User: How does a nanobody hold a site where greasy methionine and valine side chains lie among charged groups, glutamines and exposed backbone? My target is the large ribosomal subunit protein uL24 from Leptospiraceae.

Target: MAQMEYSKYRRTRLKVGDEVIVVAGKEKGKRGQIMFIDKNKDRVVVQGINRQKRFQRPTQENPQGGVMEVEGTIHISNVMFYDAKSKSGMRVGYRVNPDGSKIRVGRKAGEEKELKEKAEK

Starting nanobody: QVQLVESGGGLVRPGGSLRLSCAASGSDTIFNLMGWYRQAPGKQRELVARINIYGTAEYADSVKGRFTISRDNAKNAVYLQMNSLKPEDTAVYYCNAVDYSRGGLLYWGQGTQVTVSS

A model of the two together, with the target as the first chain:
Amino acid sequence: MAQMEYSKYRRTRLKVGDEVIVVAGKEKGKRGQIMFIDKNKDRVVVQGINRQKRFQRPTQENPQGGVMEVEGTIHISNVMFYDAKSKSGMRVGYRVNPDGSKIRVGRKAGEEKELKEKAEK
Amino acid sequence: QVQLVESGGGLVRPGGSLRLSCAASGSDTIFNLMGWYRQAPGKQRELVARINIYGTAEYADSVKGRFTISRDNAKNAVYLQMNSLKPEDTAVYYCNAVDYSRGGLLYWGQGTQVTVSS
């Protein structure tokens, strides 16, 4: 039986809705909002990043098929939380409050900032 | 079964306005992306505008400043306000939704005709 390797990104601290910046590869420097996280494969979908042509076969449920561009996945190690105020990436972590609850924080160069979740429309 | 239903198309003179609406039914899922594509006769279908669940929108260069996309997650709907319409905007407009939890499955509406002519 094949041994499954534990992913070091299984407990990623990034969340859907975070703005991230690409820090490696051909898309380096581009920014976008995370739309989906695949925790099993350590990949994310970021709006506007890694657009790929996809063929979708027409079906009875979706007769419009054809070739369309959609964002593909990128490895989570290639992105970093982006803070618009400081215009820089931050490492995401948690701070435990005295009551035991956790607050998500961004850390950069010894500074720490609370990260608030984005509101859905 | 998911269905996207467009409305709001029609005939309008150059410089006029139209508002397209699209409602999704048959799913409790709030789609990661919703948007509008268009196809004119003899041309390939092209992106017009897309908007994510948080309201972040993107537009084709040809419509920036004239078209505004919005969505209402509670109604599972997406809208396209089209101002300063040009004859070049004449096309069938298709509502689109993307569900990345299903491998990026694309859903399409039936299309609504927009004709800009004097």

Reply: It has to cover the nonpolar patches while giving nearby polar groups partners to replace water. Every structure and outcome here is predicted, with no binding measurements behind it. Numbering runs sequentially along each chain, without an antibody scheme.

Initially, the binder's CDR2 loop lies against target Q33, Q47 and the C-terminal tail, while CDR3 reaches target F36, V45, Q56 and M68. Each candidate is built on and compared with the baseline, the best design so far.

User: What does Y54G+T56G do in CDR2?

Reply: It ranks about the same, so the baseline stays. Binder Y54 lies against target V16, G17, Q33 and the tail, and T56 hydrogen-bonds to target Q33 and Q47. The glycines give up nearly all of this, and bonds to target K121 disappear too. New contacts from binder Y100 and W108 may compensate.

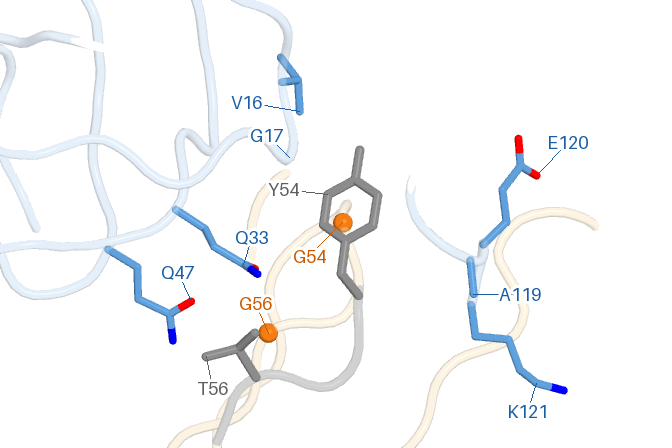
Y54G+T56G near target V16, Q33, Q47 and E120, with old side chains gray, new ones orange and target residues blue. In every panel, a dashed line is a polar contact in that particular model; some don't hold up in repeat predictions, and the text doesn't count them.

User: And R50G+L106F?

Reply: This candidate ranks far worse. In the baseline, CDR2's R50 forms a salt bridge with target E71, and CDR3's L106 rests on target Q56, M68 and V70. The mutant cannot be placed reliably, so blaming the removed salt bridge is only an inference.

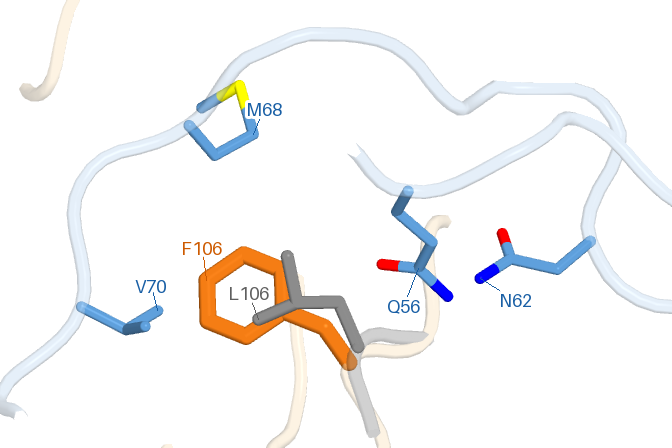
L106F beside target Q56, M68 and V70, with the candidate overlaid on the baseline's pose.

User: What about T56S+L106F?

Reply: It comes out ahead and becomes the baseline. Binder S56 keeps the backbone bond to target Q47 but loses threonine's bond to Q33. Binder F106 still covers target Q56 and M68, trades V70 for G66, and adds a backbone hydrogen bond to N62. The broad ring plausibly suits methionine and the flat glutamine amide, though neither mutation is tested alone.

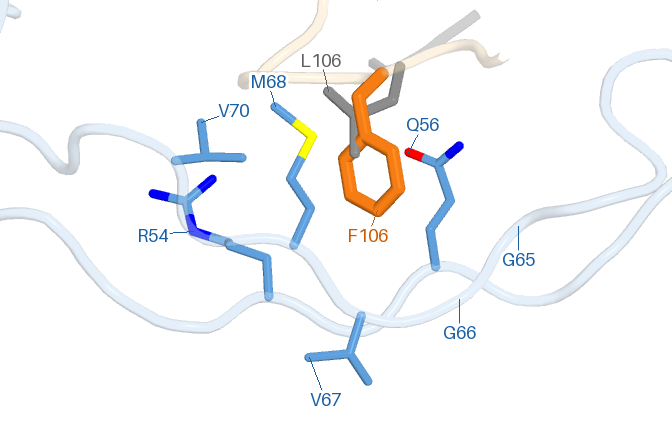
L106F among target Q56, G66, M68 and V70.

User: How does N32G+F106T fare?

Reply: It falls far behind in the prediction. In CDR1, N32 hydrogen-bonds to the backbone of target M35, whereas glycine makes no lasting contact. Binder T106 reaches only target M68, losing Q56, N62 and G66. Two separate parts of the interface thin out, and either could matter.

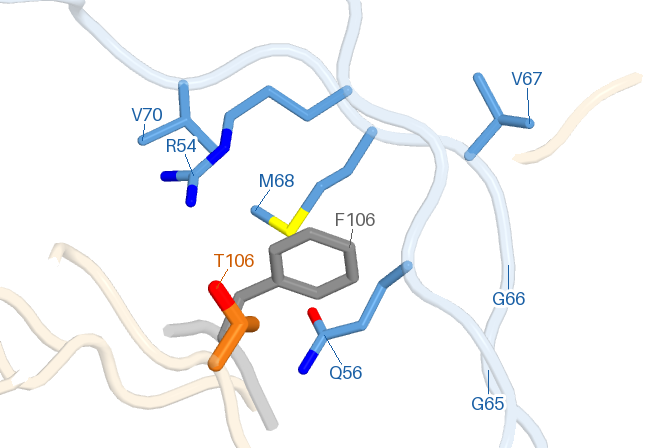
F106T facing target Q56, G66 and M68.

User: What happens with R50H+G104I?

Reply: The ranking is essentially unchanged, and neither mutation is kept. Binder H50 gives up the salt bridge to target E71, but replaces a like-charge approach to target R51 with a hydrogen bond. In CDR3, I104 leans on target R54 and V70, which glycine only grazes. Gains and losses may cancel.

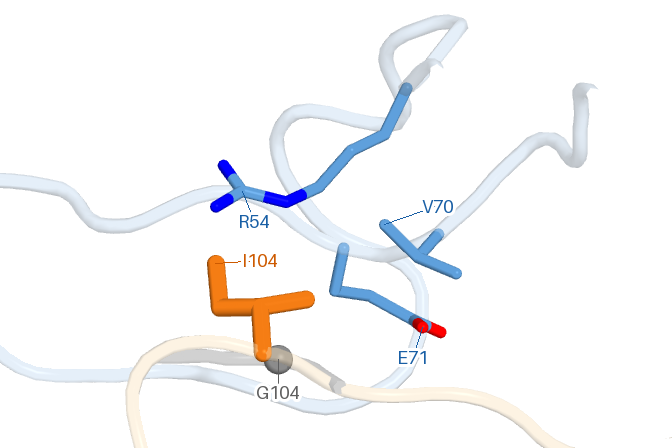
G104I next to target R54, V70 and E71.

User: And L105Y+F106L?

Reply: That ranks worse. Binder Y105 sits against target Q56 just as leucine does, finding no new partner. L106 keeps the backbone bonds but loses target G66, while binder Y100 loses some contact with target E71. Removing the ring at 106 is a plausible cause.

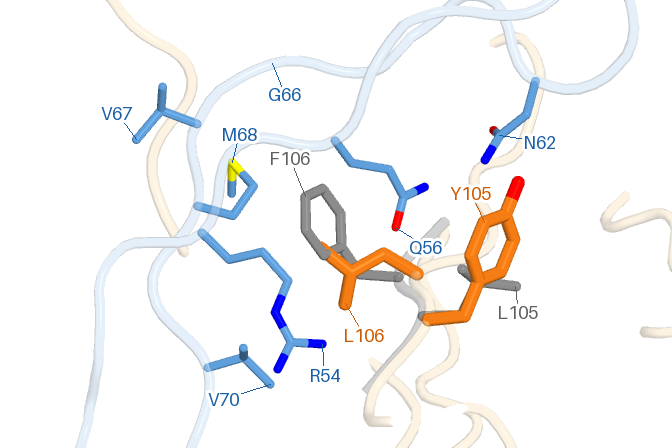
L105Y+F106L around target Q56, N62, G66 and M68.

User: What does G104L+L105I give?

Reply: It ranks better, and both mutations carry forward. Binder L104 lies against target V70 and R54, whose hydrocarbon stem offers nonpolar surface that glycine cannot cover. I105 draws away from target Q56, and binder Y100 and G103 each lose a hydrogen bond. The added packing may outweigh those losses, or branched I105 may help shape the loop.

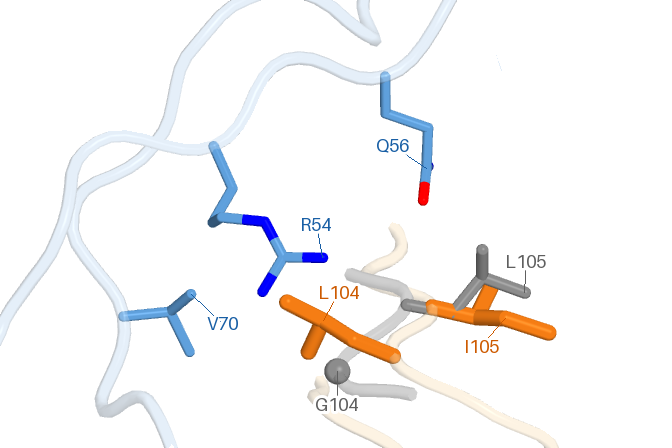
G104L+L105I alongside target R54, Q56 and V70.

User: How about I30V+N96L+F106L?

Reply: It comes out behind the new baseline. CDR1's I30 only brushes target E120, so valine has little to lose. Binder L96 makes less contact with target M68 than asparagine does, and L106 loses packing against target R54 and the bond to N62. Looser coverage around M68 is a likely explanation.

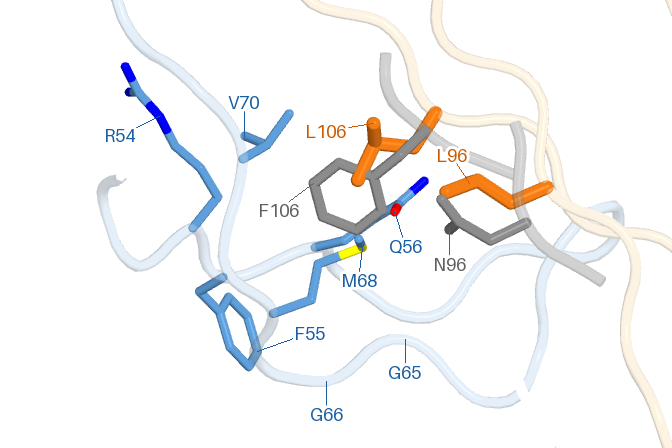
N96L+F106L near target R54, Q56 and M68.

User: What about S56D+Y100R+F106G?

Reply: The prediction puts it far behind, with no dependable binding arrangement. In the baseline, binder S56 bonds to target Q47, Y100 covers target F36 and V45, and F106 covers target R54, Q56 and M68. Removing both rings while adding charges probably spoils the nonpolar fit.

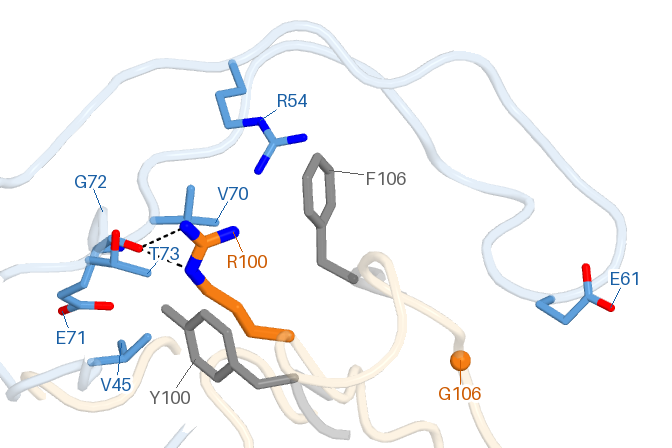
Y100R+F106G shown with target V45, R54, V70 and E71.

User: And Y54A+L104G?

Reply: It ranks level with the baseline, which stands. Binder A54 loses tyrosine's contacts with target V16 and the tail. G104 exchanges packing against target R54 and V70 for a backbone bond to R54, and binder G103 regains one too. Those bonds may compensate, but the contacts do not readily explain why so much packing is dispensable.

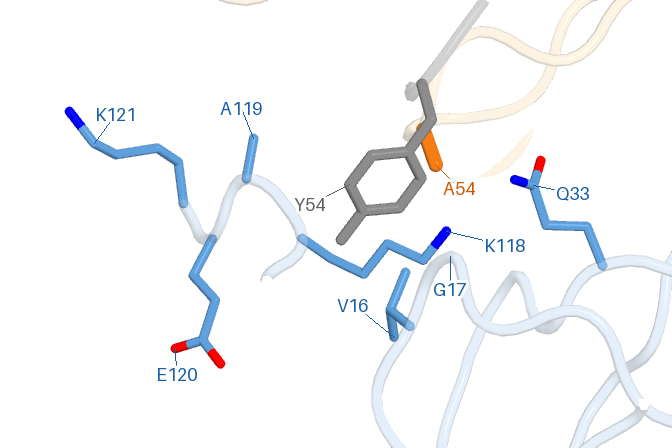
Y54A amid target V16, G17, Q33 and E120.

User: What comes of Y100E+L104D+F106L?

Reply: It ranks far worse, and its placement is uncertain. Binder Y100 and L104 cover nonpolar surface on target F36, V45 and V70, where carboxylates would be costly to strip of water. That may be the trouble, along with losing the ring over target M68.

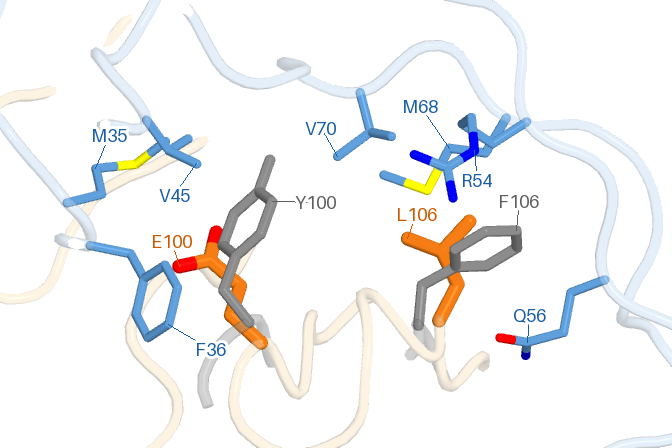
Y100E+F106L superimposed on the baseline's pose, by target F36, V45, Q56 and M68.

User: How does N96Y+Y100F do?

Reply: This pair comes out behind. Binder Y96 touches target M68, as asparagine does. F100 keeps target F36 and V45 and adds M35 and V70, but loses the hydrogen bond to the backbone of E71. The missing hydroxyl may matter, or tyrosine may be too bulky at 96.

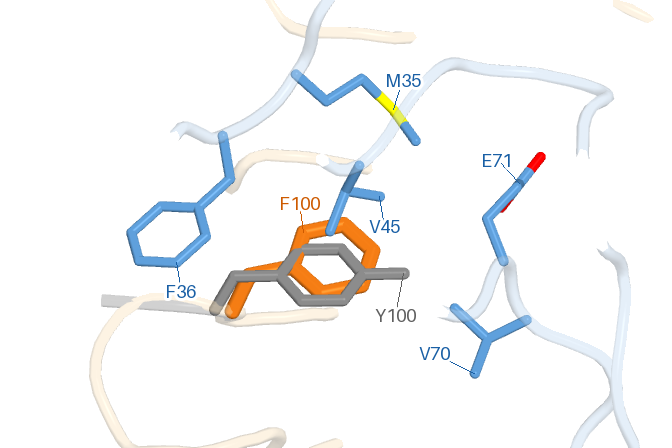
Y100F against target M35, F36, V45 and E71.

User: And S56T+L104F+F106Q?

Reply: It lands far behind the baseline. Binder T56 regains the bond to target Q33, and F104 reaches target V45, R54 and T73 while leaving V70. Binder Q106 retains the backbone bonds but none of phenylalanine's packing, and N96 also leaves target M68. This suggests that backbone bonds at 106 are not enough, although F104 may contribute.

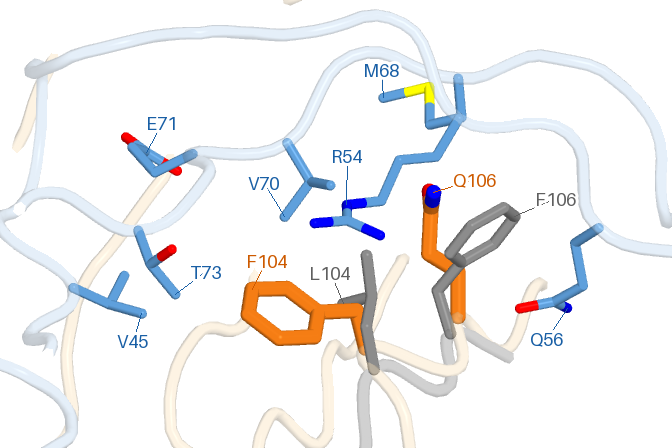
L104F+F106Q among target V45, R54, Q56, M68 and T73.

User: What does L104P+F106L do?

Reply: It ranks worse. Binder P104 holds target R54 but loses V70. L106 picks up V70 while giving up packing against target R54 and Q56, and binder Y37 and N96 both leave target M68. Proline's restricted backbone or the missing ring could be shifting the loop.

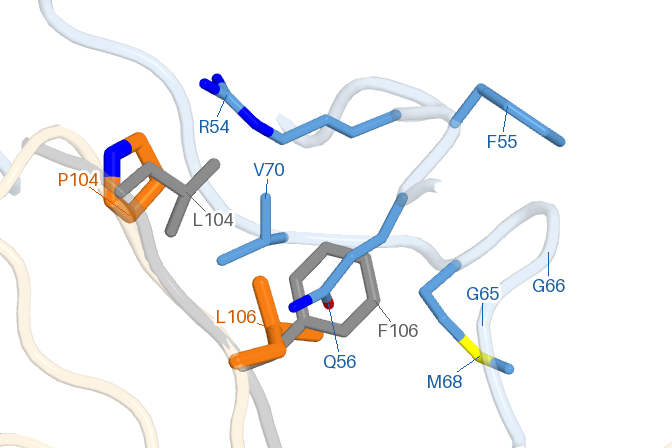
L104P+F106L beside target R54, Q56, M68 and V70.

User: What about R50L+Y100F?

Reply: That comes out far behind, without a trustworthy structure of the complex. Both original residues make polar contacts with target E71: binder R50 through a salt bridge, and Y100 through a hydrogen bond to its backbone. Neither new side chain can do that, which may explain the drop.

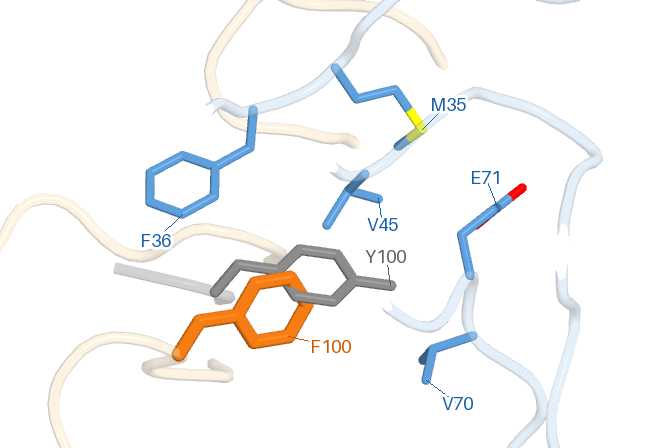
Y100F shown with target F36, V45 and E71.

User: And I30T+I53S+S56T?

Reply: It ranks better and becomes the baseline. Binder T30, like isoleucine, only skims target E120. In CDR2, S53 keeps the contacts with target E120 and K121 and adds a hydrogen bond to E120, while T56 restores the bond to target Q33. Small hydroxyl side chains seem suited to this polar region, though their shares cannot be separated.

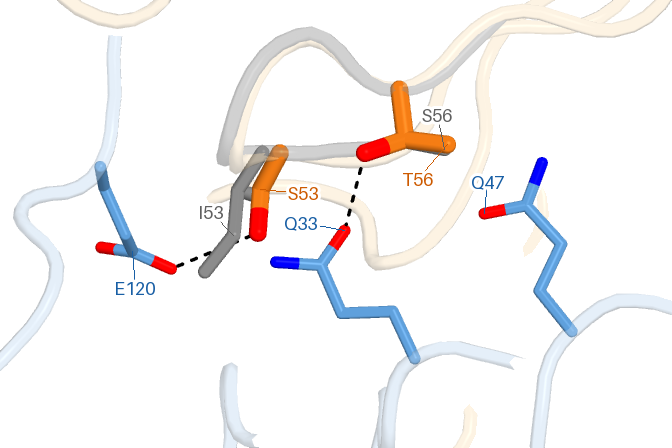
I53S+S56T next to target Q33, Q47 and E120.

User: Which design is best overall?

Reply: That candidate, which ranks far better than the start and has a confidently predicted interface. It carries I30T+I53S+G104L+L105I+L106F, with position 56 back to its original threonine.

Final nanobody: QVQLVESGGGLVRPGGSLRLSCAASGSDTTFNLMGWYRQAPGKQRELVARINSYGTAEYADSVKGRFTISRDNAKNAVYLQMNSLKPEDTAVYYCNAVDYSRGLIFYWGQGTQVTVSS

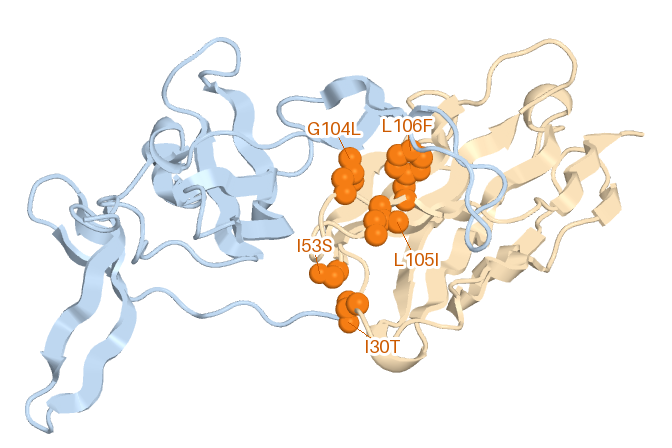
The whole final complex, with the target pale blue, the binder pale orange and side chains that differ from the start as orange spheres.

User: So what does this target want from a binder?

Reply: The predictions favor an aromatic CDR3, with F106 over target Q56 and M68, and Y100 covering target F36 and V45 while bonding to the backbone of E71. Every candidate that replaces either ranks worse, though always alongside other mutations. Binder L104 fits against target R54 and V70, but the case for it is weaker.

Elsewhere they favor polar partners: binder N32 for the backbone of target M35, S53 for target E120, T56 for target Q33 and Q47, and arginine or possibly histidine at 50, near target R51 and E71. Binder Y54 appears replaceable by small residues despite its broad contacts.

The changes to avoid, judging from these combinations, are smaller or polar residues at binder 106, charges at 100 or 104, and glycine or leucine at 50.